Engineer: How does an antibody grip a surface that mixes greasy side chains, exposed backbone and scattered charges? That is the problem posed by this VOC domain-containing protein from Gammaproteobacteria.

The target is: MQFDHIGLVVPDLASGEAYCREVLGLTRFSVAVEDPLQKVWVQFVHDEGGLCYELVAPATEDSPVTQVLKTRRNVINHLAYRVPCLAESAARLRDQRHLPLGPSQPAIAFGGAHVQFFLSPLGHIVELIEAPTA

The starting Fv is: VH: QVQLVQSGAEVKKPGASVKVSCKASGYNFKYLHINWVRQATGQGLEWMGWILPYNGKTGYAQKFQGRVTMTRNTSISTAYMELSSLRSEDTAVYYCARPPEGKHGLPLAYWGQGTTVTVSS VL: QSVLTQPPSVSAAPGQKVTISCSGSSSNVLRYGVSWYQQLPGTAPKLLIYDDDQRLSGIPDRFSGSKSGTSATLGITGLQTGDEADYYCGTADSSLGAQLVFGGGTKLTVL

Predicted complex (target, then binder):
């Protein structure tokens, strides 16, 4: 597994960007993208060391991240990892007591690469992103 | 391998329309934006807009609002750009392009071969 | 007129180094990742650098990118005659609704 990003749920990308820029001093932002399958807006920001944050905002009122914002639980939402084969890594996570939170799905933010979310036995959310090696 | 193959050169009169096609292969067409960029002879690159094939949503550069229409047919992995009310300054090479793997938005790693559109009386 | 300013031309001898600047503003270069493209005559542009300093796979390390404030720079070392091309910077601009913008281009001549 290779670490990709920390997912942060924000009420809107403008407020998330302002926090990252004004409080954290970050300056390396991607252009925002809408993912209609996930019902979210996504924007990436990197620090100088290359650590990536994924800002995730609801695109619709029925977005799955709307509940995160209402409860204010899990706004530091997930840790994401690139894996060469999602099926193999998902099987290993299930064998290590991770609970799938849904089926694998294509993600627009990753060019249609399949992603899958798990609840870890430590209580945090893990995302796998399929990124086959050359 | 990823390929973007465009339709052939077009010659048009002022006031006409042109529709350029871009057939994609080697990746999942639905989930990556197709961008359109043009270049007049001896001039720089000019972004025109994008389309997400999944749902057909578009974003157009303000200069082309009202004259450009971007569409797609997902069953044949083909994107289209139509420019109406053509003028001589629309004479250019028109490119389709997409981001690199694992990216979205800004960088354009894969380009079609270009389609020359000539607008003359 | 482009919101990103590049010199119209640069030249250097084979084996030497050249830099190409891309001057922008707080609404573009300061805010978003900068990409660099090479365009050989009669061909489509080719992506060299993205996110300010990341080389695309297969691009030689003699191509490098950097950014300081509102200015980005493409560096090319060990110049070869095959590097003679037009070079463009590109990024987004927030005043244009985060639309993609390109610099006006720089013609590199290898003498």
């Amino acid at each position: 597994m290779q670490f990709d990003h920390i997912g942060l749920v924000v009420p809107d990308l403008a407020s998330g960007e302002a926090y990252c820029r004004e409080v954290l001093g970050l300056t390396r932002f991607s252009v925002a993208v809408e993912d209609p399958l996930q019902k979210v807006w996504v924007q990436f920001v990197h620090d100088e060391g290359g650590l990536c944050y994924e800002l995730v905002a609801p695109a619709t009122e029925d977005s799955p991240v709307t509940q995160v914002l209402k409860t204010r639980r899990n706004v530091i939402n997930h840790l994401a990892y690139r894996v060469p084969c999602l099926a193999e890594s998902a099987a290993r996570l299930r064998d290590q007591r991770h609970l799938p939170l849904g089926p694998s799905q294509p993600a627009i933010a990753f060019g249609g690469a399949h992603v899958q979310f798990f609840l870890s036995p430590l209580g945090h959310i893990v995302e796998l992103i399929e990124a086959p090696t050359a | 391998q990823v390929q973007l193959v465009q339709s052939g050169a077009e010659v048009k009169k002022p006031g006409a329309s042109v529709k350029v096609s871009c057939k994609a292969s080697g990746y999942n067409f639905k989930y990556l934006h197709i961008n359109w960029v043009r270049q007049a002879t001896g001039q720089g690159l000019e972004w025109m807009g994008w389309i997400l094939p999944y749902n057909g949503k578009t974003g157009y550069a303000q200069k082309f609002q009202g004259r450009v229409t971007m569409t797609r047919n997902t069953s044949i992995s083909t994107a289209y750009m139509e420019l109406s009310s053509l003028r001589s300054e629309d004479t250019a090479v028109y490119y389709c392009a997409r981001p690199p793997e694992g990216k979205h938005g800004l960088p354009l790693a894969y380009w079609g071969q270009g389609t020359t559109v000539t607008v003359s009386s | 007129q482009s919101v990103l300013t590049q010199p119209p031309s640069v030249s250097a001898a084979p084996g030497q180094k050249v830099t190409i600047s891309c001057s922008g503003s707080s609404s573009n270069v300061l805010r978003y990742g900068v990409s660099w493209y090479q365009q050989l005559p009669g061909t489509a542009p080719k992506l060299l650098i993205y996110d300010d300093d990341q080389r695309l796979s297969g691009i030689p390390d003699r191509f490098s990118g950097s950014k300081s404030g509102t200015s980005a720079t493409l560096g090319i070392t060990g110049l070869q005659t095959g590097d003679e091309a037009d070079y463009y910077c590109g990024t987004a601009d927030s005043s244009l609704g985060a639309q993609l913008v390109f610099g006006g281009g720089t013609k590199l001549t290898v003498l």

Analyst: Numbering runs sequentially along each chain, without an antibody scheme. All structures and binding changes here are computed, and none is confirmed by measurement.

Engineer: Heavy-chain Y31 rests against target L37, P106, I108 and G112, while heavy-chain W50 grazes target V31. Tighter or looser binding after Y31H/W50V?

Analyst: Far looser, by prediction. No reliable pose emerges, so lost nonpolar contact from shrinking two aromatics is only a plausible explanation.

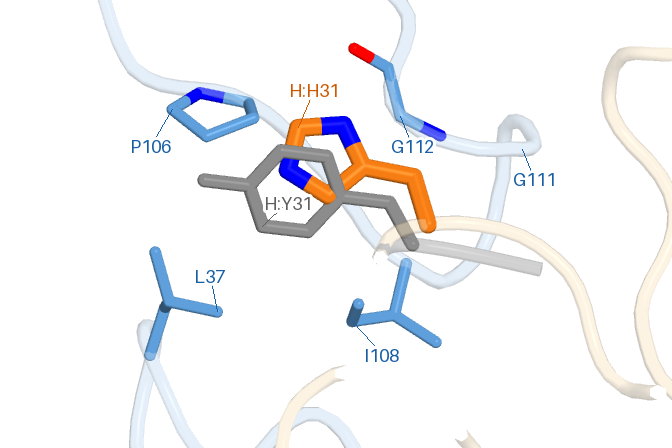
Heavy-chain Y31H laid onto the earlier pose, old side chain gray and new orange, with target L37, P106, I108 and G112 blue. Here and below, any dashes link polar atoms that lie close in one sampled model; the discussion ignores those that don't recur across predictions.

Engineer: Heavy-chain H33 brushes target V33, and heavy-chain Y54 lies against target P36 and L37. How does H33M/Y54F bind compared with the start?

Analyst: More weakly, as modelled. Its placement is too uncertain for contacts to explain why.

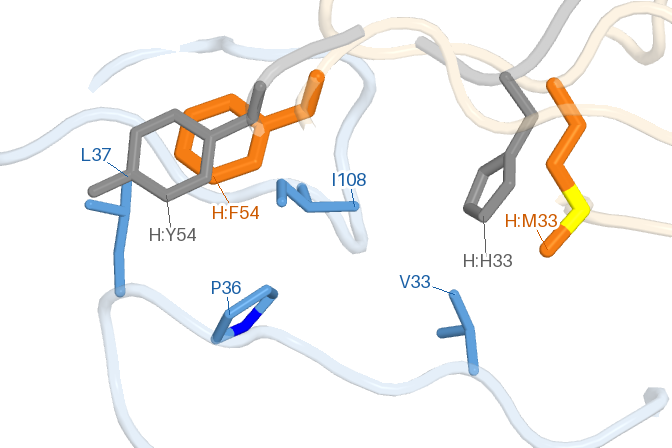
Heavy-chain H33M/Y54F near target V33, P36, L37 and I108.

Engineer: Heavy-chain H104 hydrogen-bonds to the target backbone at V31 and A109 and contacts target V33 and F44. Light-chain L30 skims target T27. Is heavy-chain H104G with light-chain L30G an improvement?

Analyst: Yes, a predicted improvement, and it becomes the current lead. Heavy-chain G104 only grazes target S30, F44 and A109, while light-chain G30 still skims target T27. Glycine may let either loop settle more comfortably.

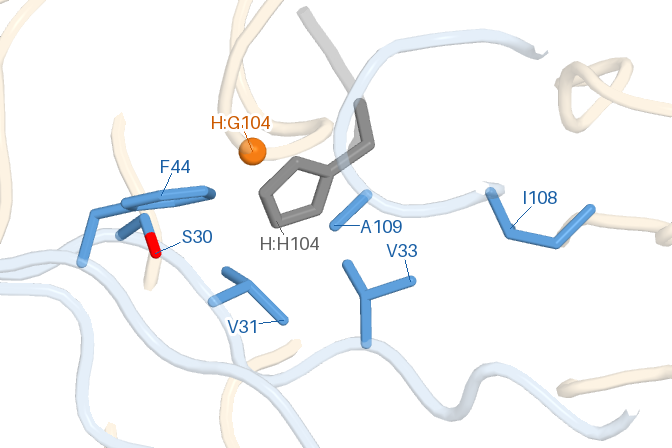
Heavy-chain H104G near target V31, V33, F44 and A109.

Engineer: Heavy-chain Y54 covers target P36 and L37, and heavy-chain G105 just reaches target V33. Tighter or looser after Y54R/G105H?

Analyst: Much looser in the prediction, with no dependable pose. Charge beside a nonpolar patch or crowding in the loop could be responsible.

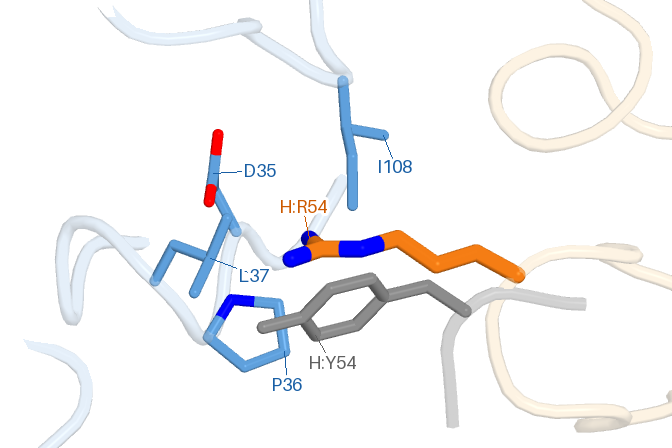
Heavy-chain Y54R near target D35, P36, L37 and I108.

Engineer: Heavy-chain L32 contacts target G111. Heavy-chain K103 forms a salt bridge with target D4 and lies against target F44, C52 and F110, near R82's like charge. How does L32R/K103R compare?

Analyst: It is expected to bind about like the current lead, which stays. Both arginines preserve those contacts.

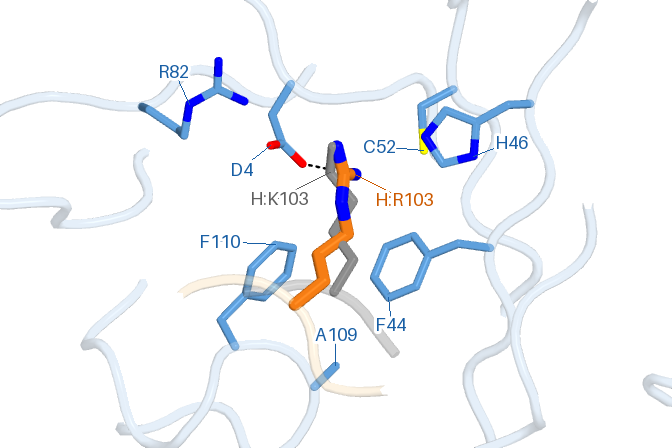
Heavy-chain K103R among target D4, F44, C52, R82 and F110.

Engineer: Heavy-chain G102 brushes target A109, F110 and G111. Does heavy-chain G102L/K103R, replacing that salt-bridging lysine again, improve binding?

Analyst: No, predicted binding is neither better nor worse. Heavy-chain L102 finds no lasting contact. Heavy-chain R103 adds a hydrogen bond to target D4's backbone but loses target F110, perhaps an even trade.

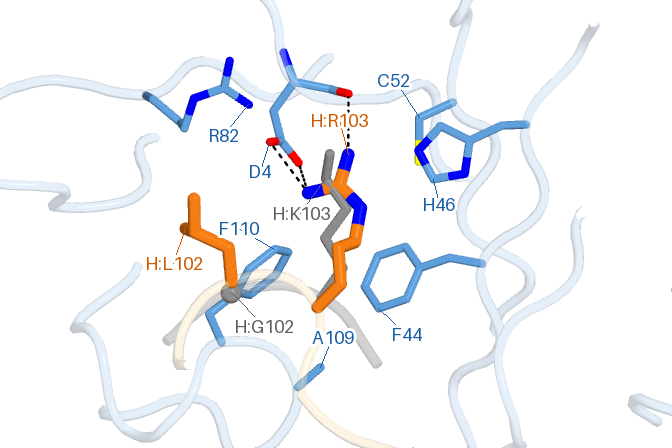
Heavy-chain G102L/K103R near target D4, F44, A109 and F110.

Engineer: Heavy-chain L52 contacts target I108. Light-chain R31 pairs with target E17, near target R21, and bonds backbone to backbone with target F29. Tighter or looser after heavy-chain L52I with light-chain R31Y?

Analyst: Far looser, as computed, without a trustworthy pose. Tyrosine cannot keep the salt bridge, though isoleucine's different branching might also hurt.

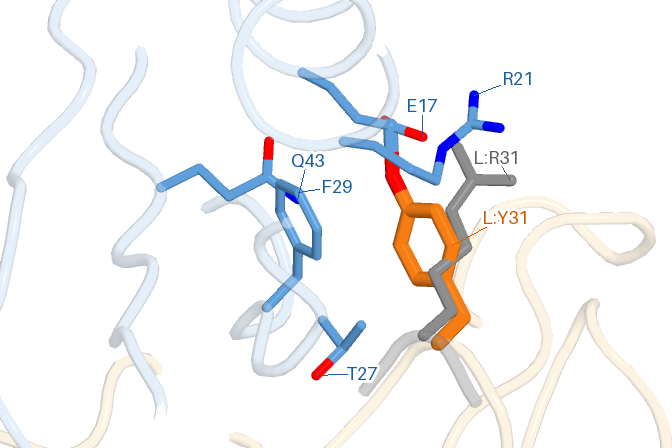
Light-chain R31Y near target E17, R21 and F29.

Engineer: Light-chain G33 shares a backbone hydrogen bond with target F29, and heavy-chain G102 skims target A109 through G111. How does heavy-chain G102V with light-chain G33F bind?

Analyst: Much more tightly, by prediction, making it the current lead. Light-chain F33 keeps the bond and nestles against target R28, F29, S30 and H46, probably filling empty space. Heavy-chain V102 merely grazes target A109, and heavy-chain L52 gains target P36. Neither swap is isolated here.

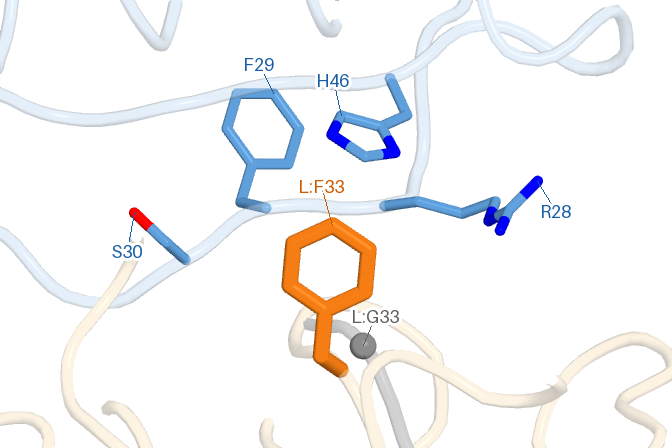
Light-chain G33F with target R28, F29, S30 and H46.

Engineer: Heavy-chain L32 meets target G111, and heavy-chain G104 brushes target S30, V33, F44 and A109. Is L32Y/G104S an improvement?

Analyst: No, a predicted regression. The tyrosine hydrogen-bonds to target G111's backbone, and the serine grazes target S30 and V31. Heavy-chain Y54 gains target I108, but heavy-chain L52 loses target P36. Possibly the loop needs glycine's freedom.

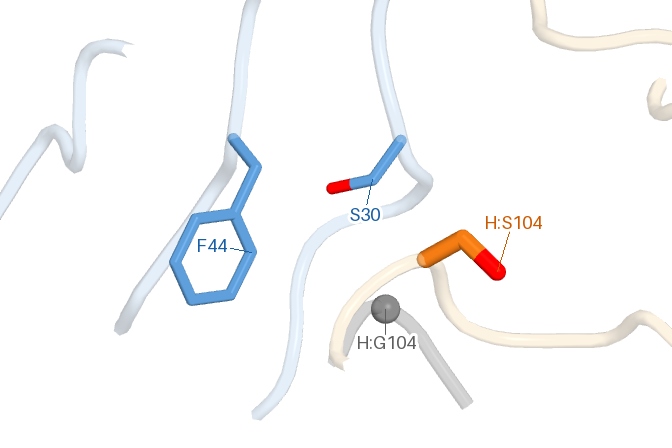
Heavy-chain G104S near target S30 and F44.

Engineer: Light-chain F33 sits against target R28 through S30 and H46, while light-chain S57 has no stable partner. Tighter or looser after F33S/S57L?

Analyst: Far looser in the model. Light-chain S33 bonds to target F29's backbone, but the ring's contacts vanish, and light-chain R31 and Y32 lose contacts too. Light-chain L57 remains unengaged, so the missing ring is the likelier cause.

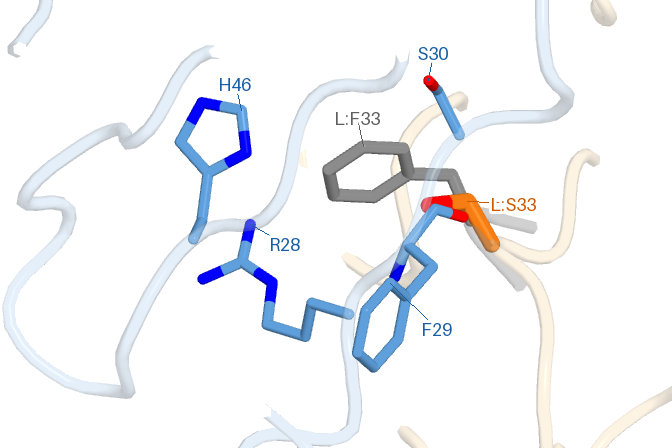
Light-chain F33S with target R28, F29, S30 and H46.

Engineer: Heavy-chain L32Q/Y54H replaces the leucine on target G111 and the tyrosine on target P36 and L37. How does this variant compare?

Analyst: Its predicted binding roughly matches the current lead, which stays. Glutamine adds a hydrogen bond to target G111's backbone. Histidine keeps the tyrosine's contacts, suggesting a smaller ring can serve.

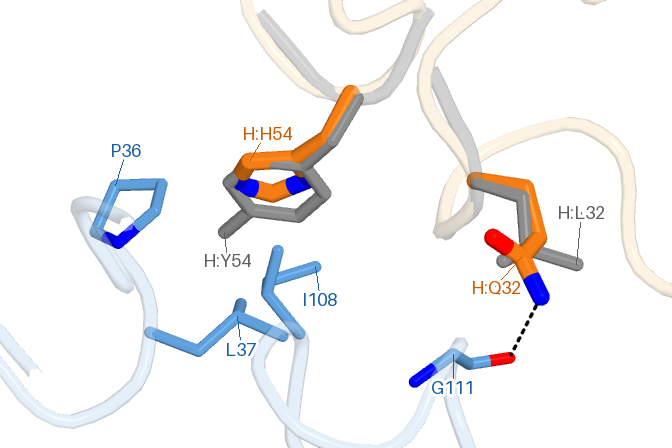
Heavy-chain L32Q/Y54H near target P36, L37 and G111.

Engineer: With heavy-chain L32 against target G111 and heavy-chain V102 grazing target A109, does L32N/V102G improve binding?

Analyst: Yes, by prediction, and it becomes the current lead. Heavy-chain N32 hydrogen-bonds to target G111's backbone, while heavy-chain Y31 and K103 gain backbone bonds to target G112 and G111, respectively. Tyrosine and glutamine bonded there too without a gain, so asparagine's shorter reach or the restored glycine may matter.

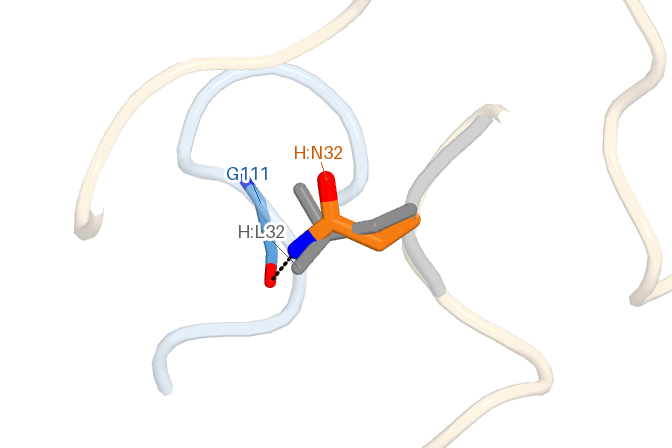
Heavy-chain L32N beside target G111.

Engineer: Light-chain D53 forms a salt bridge with target R28, and light-chain S26 makes no lasting contact. Tighter or looser after S26E/D53Q?

Analyst: Neither, really, as modelled, so the current lead stays. The glutamate finds no steady partner, and the glutamine only brushes target R28. Light-chain D52 also pairs with that arginine, perhaps cushioning the loss.

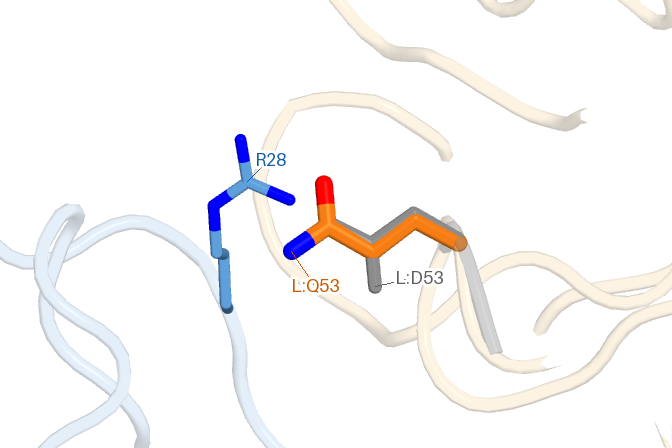
Light-chain D53Q beside target R28.

Engineer: Heavy-chain L52 contacts target P36 and I108, and heavy-chain Y54 contacts target P36 and L37. How does L52Y/Y54W bind?

Analyst: More weakly than the current lead, by prediction. Both keep their partners, and heavy-chain H33 gains target V33 and I108, but heavy-chain Y31 loses its packing against target I108 and G112. The extra bulk may displace it.

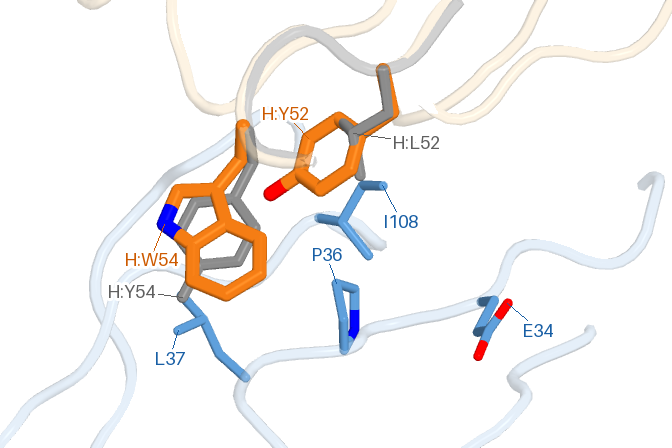
Heavy-chain L52Y/Y54W near target E34, P36, L37 and I108.

Engineer: Which design ranks highest overall?

Analyst: The one carrying heavy-chain L32N/H104G and light-chain L30G/G33F, predicted to bind far better than the start.

Its sequence is: VH: QVQLVQSGAEVKKPGASVKVSCKASGYNFKYNHINWVRQATGQGLEWMGWILPYNGKTGYAQKFQGRVTMTRNTSISTAYMELSSLRSEDTAVYYCARPPEGKGGLPLAYWGQGTTVTVSS VL: QSVLTQPPSVSAAPGQKVTISCSGSSSNVGRYFVSWYQQLPGTAPKLLIYDDDQRLSGIPDRFSGSKSGTSATLGITGLQTGDEADYYCGTADSSLGAQLVFGGGTKLTVL

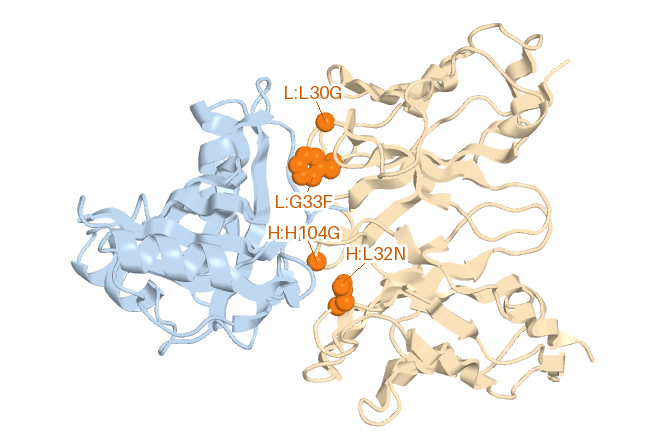
The whole final complex, target pale blue and binder pale orange, with side chains that differ from the start as orange spheres.

Engineer: What does this target want from a binder?

Analyst: The swaps come in pairs, so individual preferences are inferences. In the light chain, the predictions favor phenylalanine at 33 against target R28 through S30 and H46, arginine at 31 facing target E17, and an acidic residue near target R28.

In the heavy chain, they favor Y31, L52 and a modest ring at 54 over the target's nonpolar P36, L37 and I108. Heavy-chain N32 and glycines at 102 and 104 appear to suit the target backbone from A109 to G112.

They argue against removing the light-chain ring at 33 or charge at 31, shrinking heavy-chain Y31 and W50 together, enlarging heavy-chain L52 and Y54 together, or combining heavy-chain R54 with H105. An extra hydrogen bond alone does not guarantee tighter predicted binding.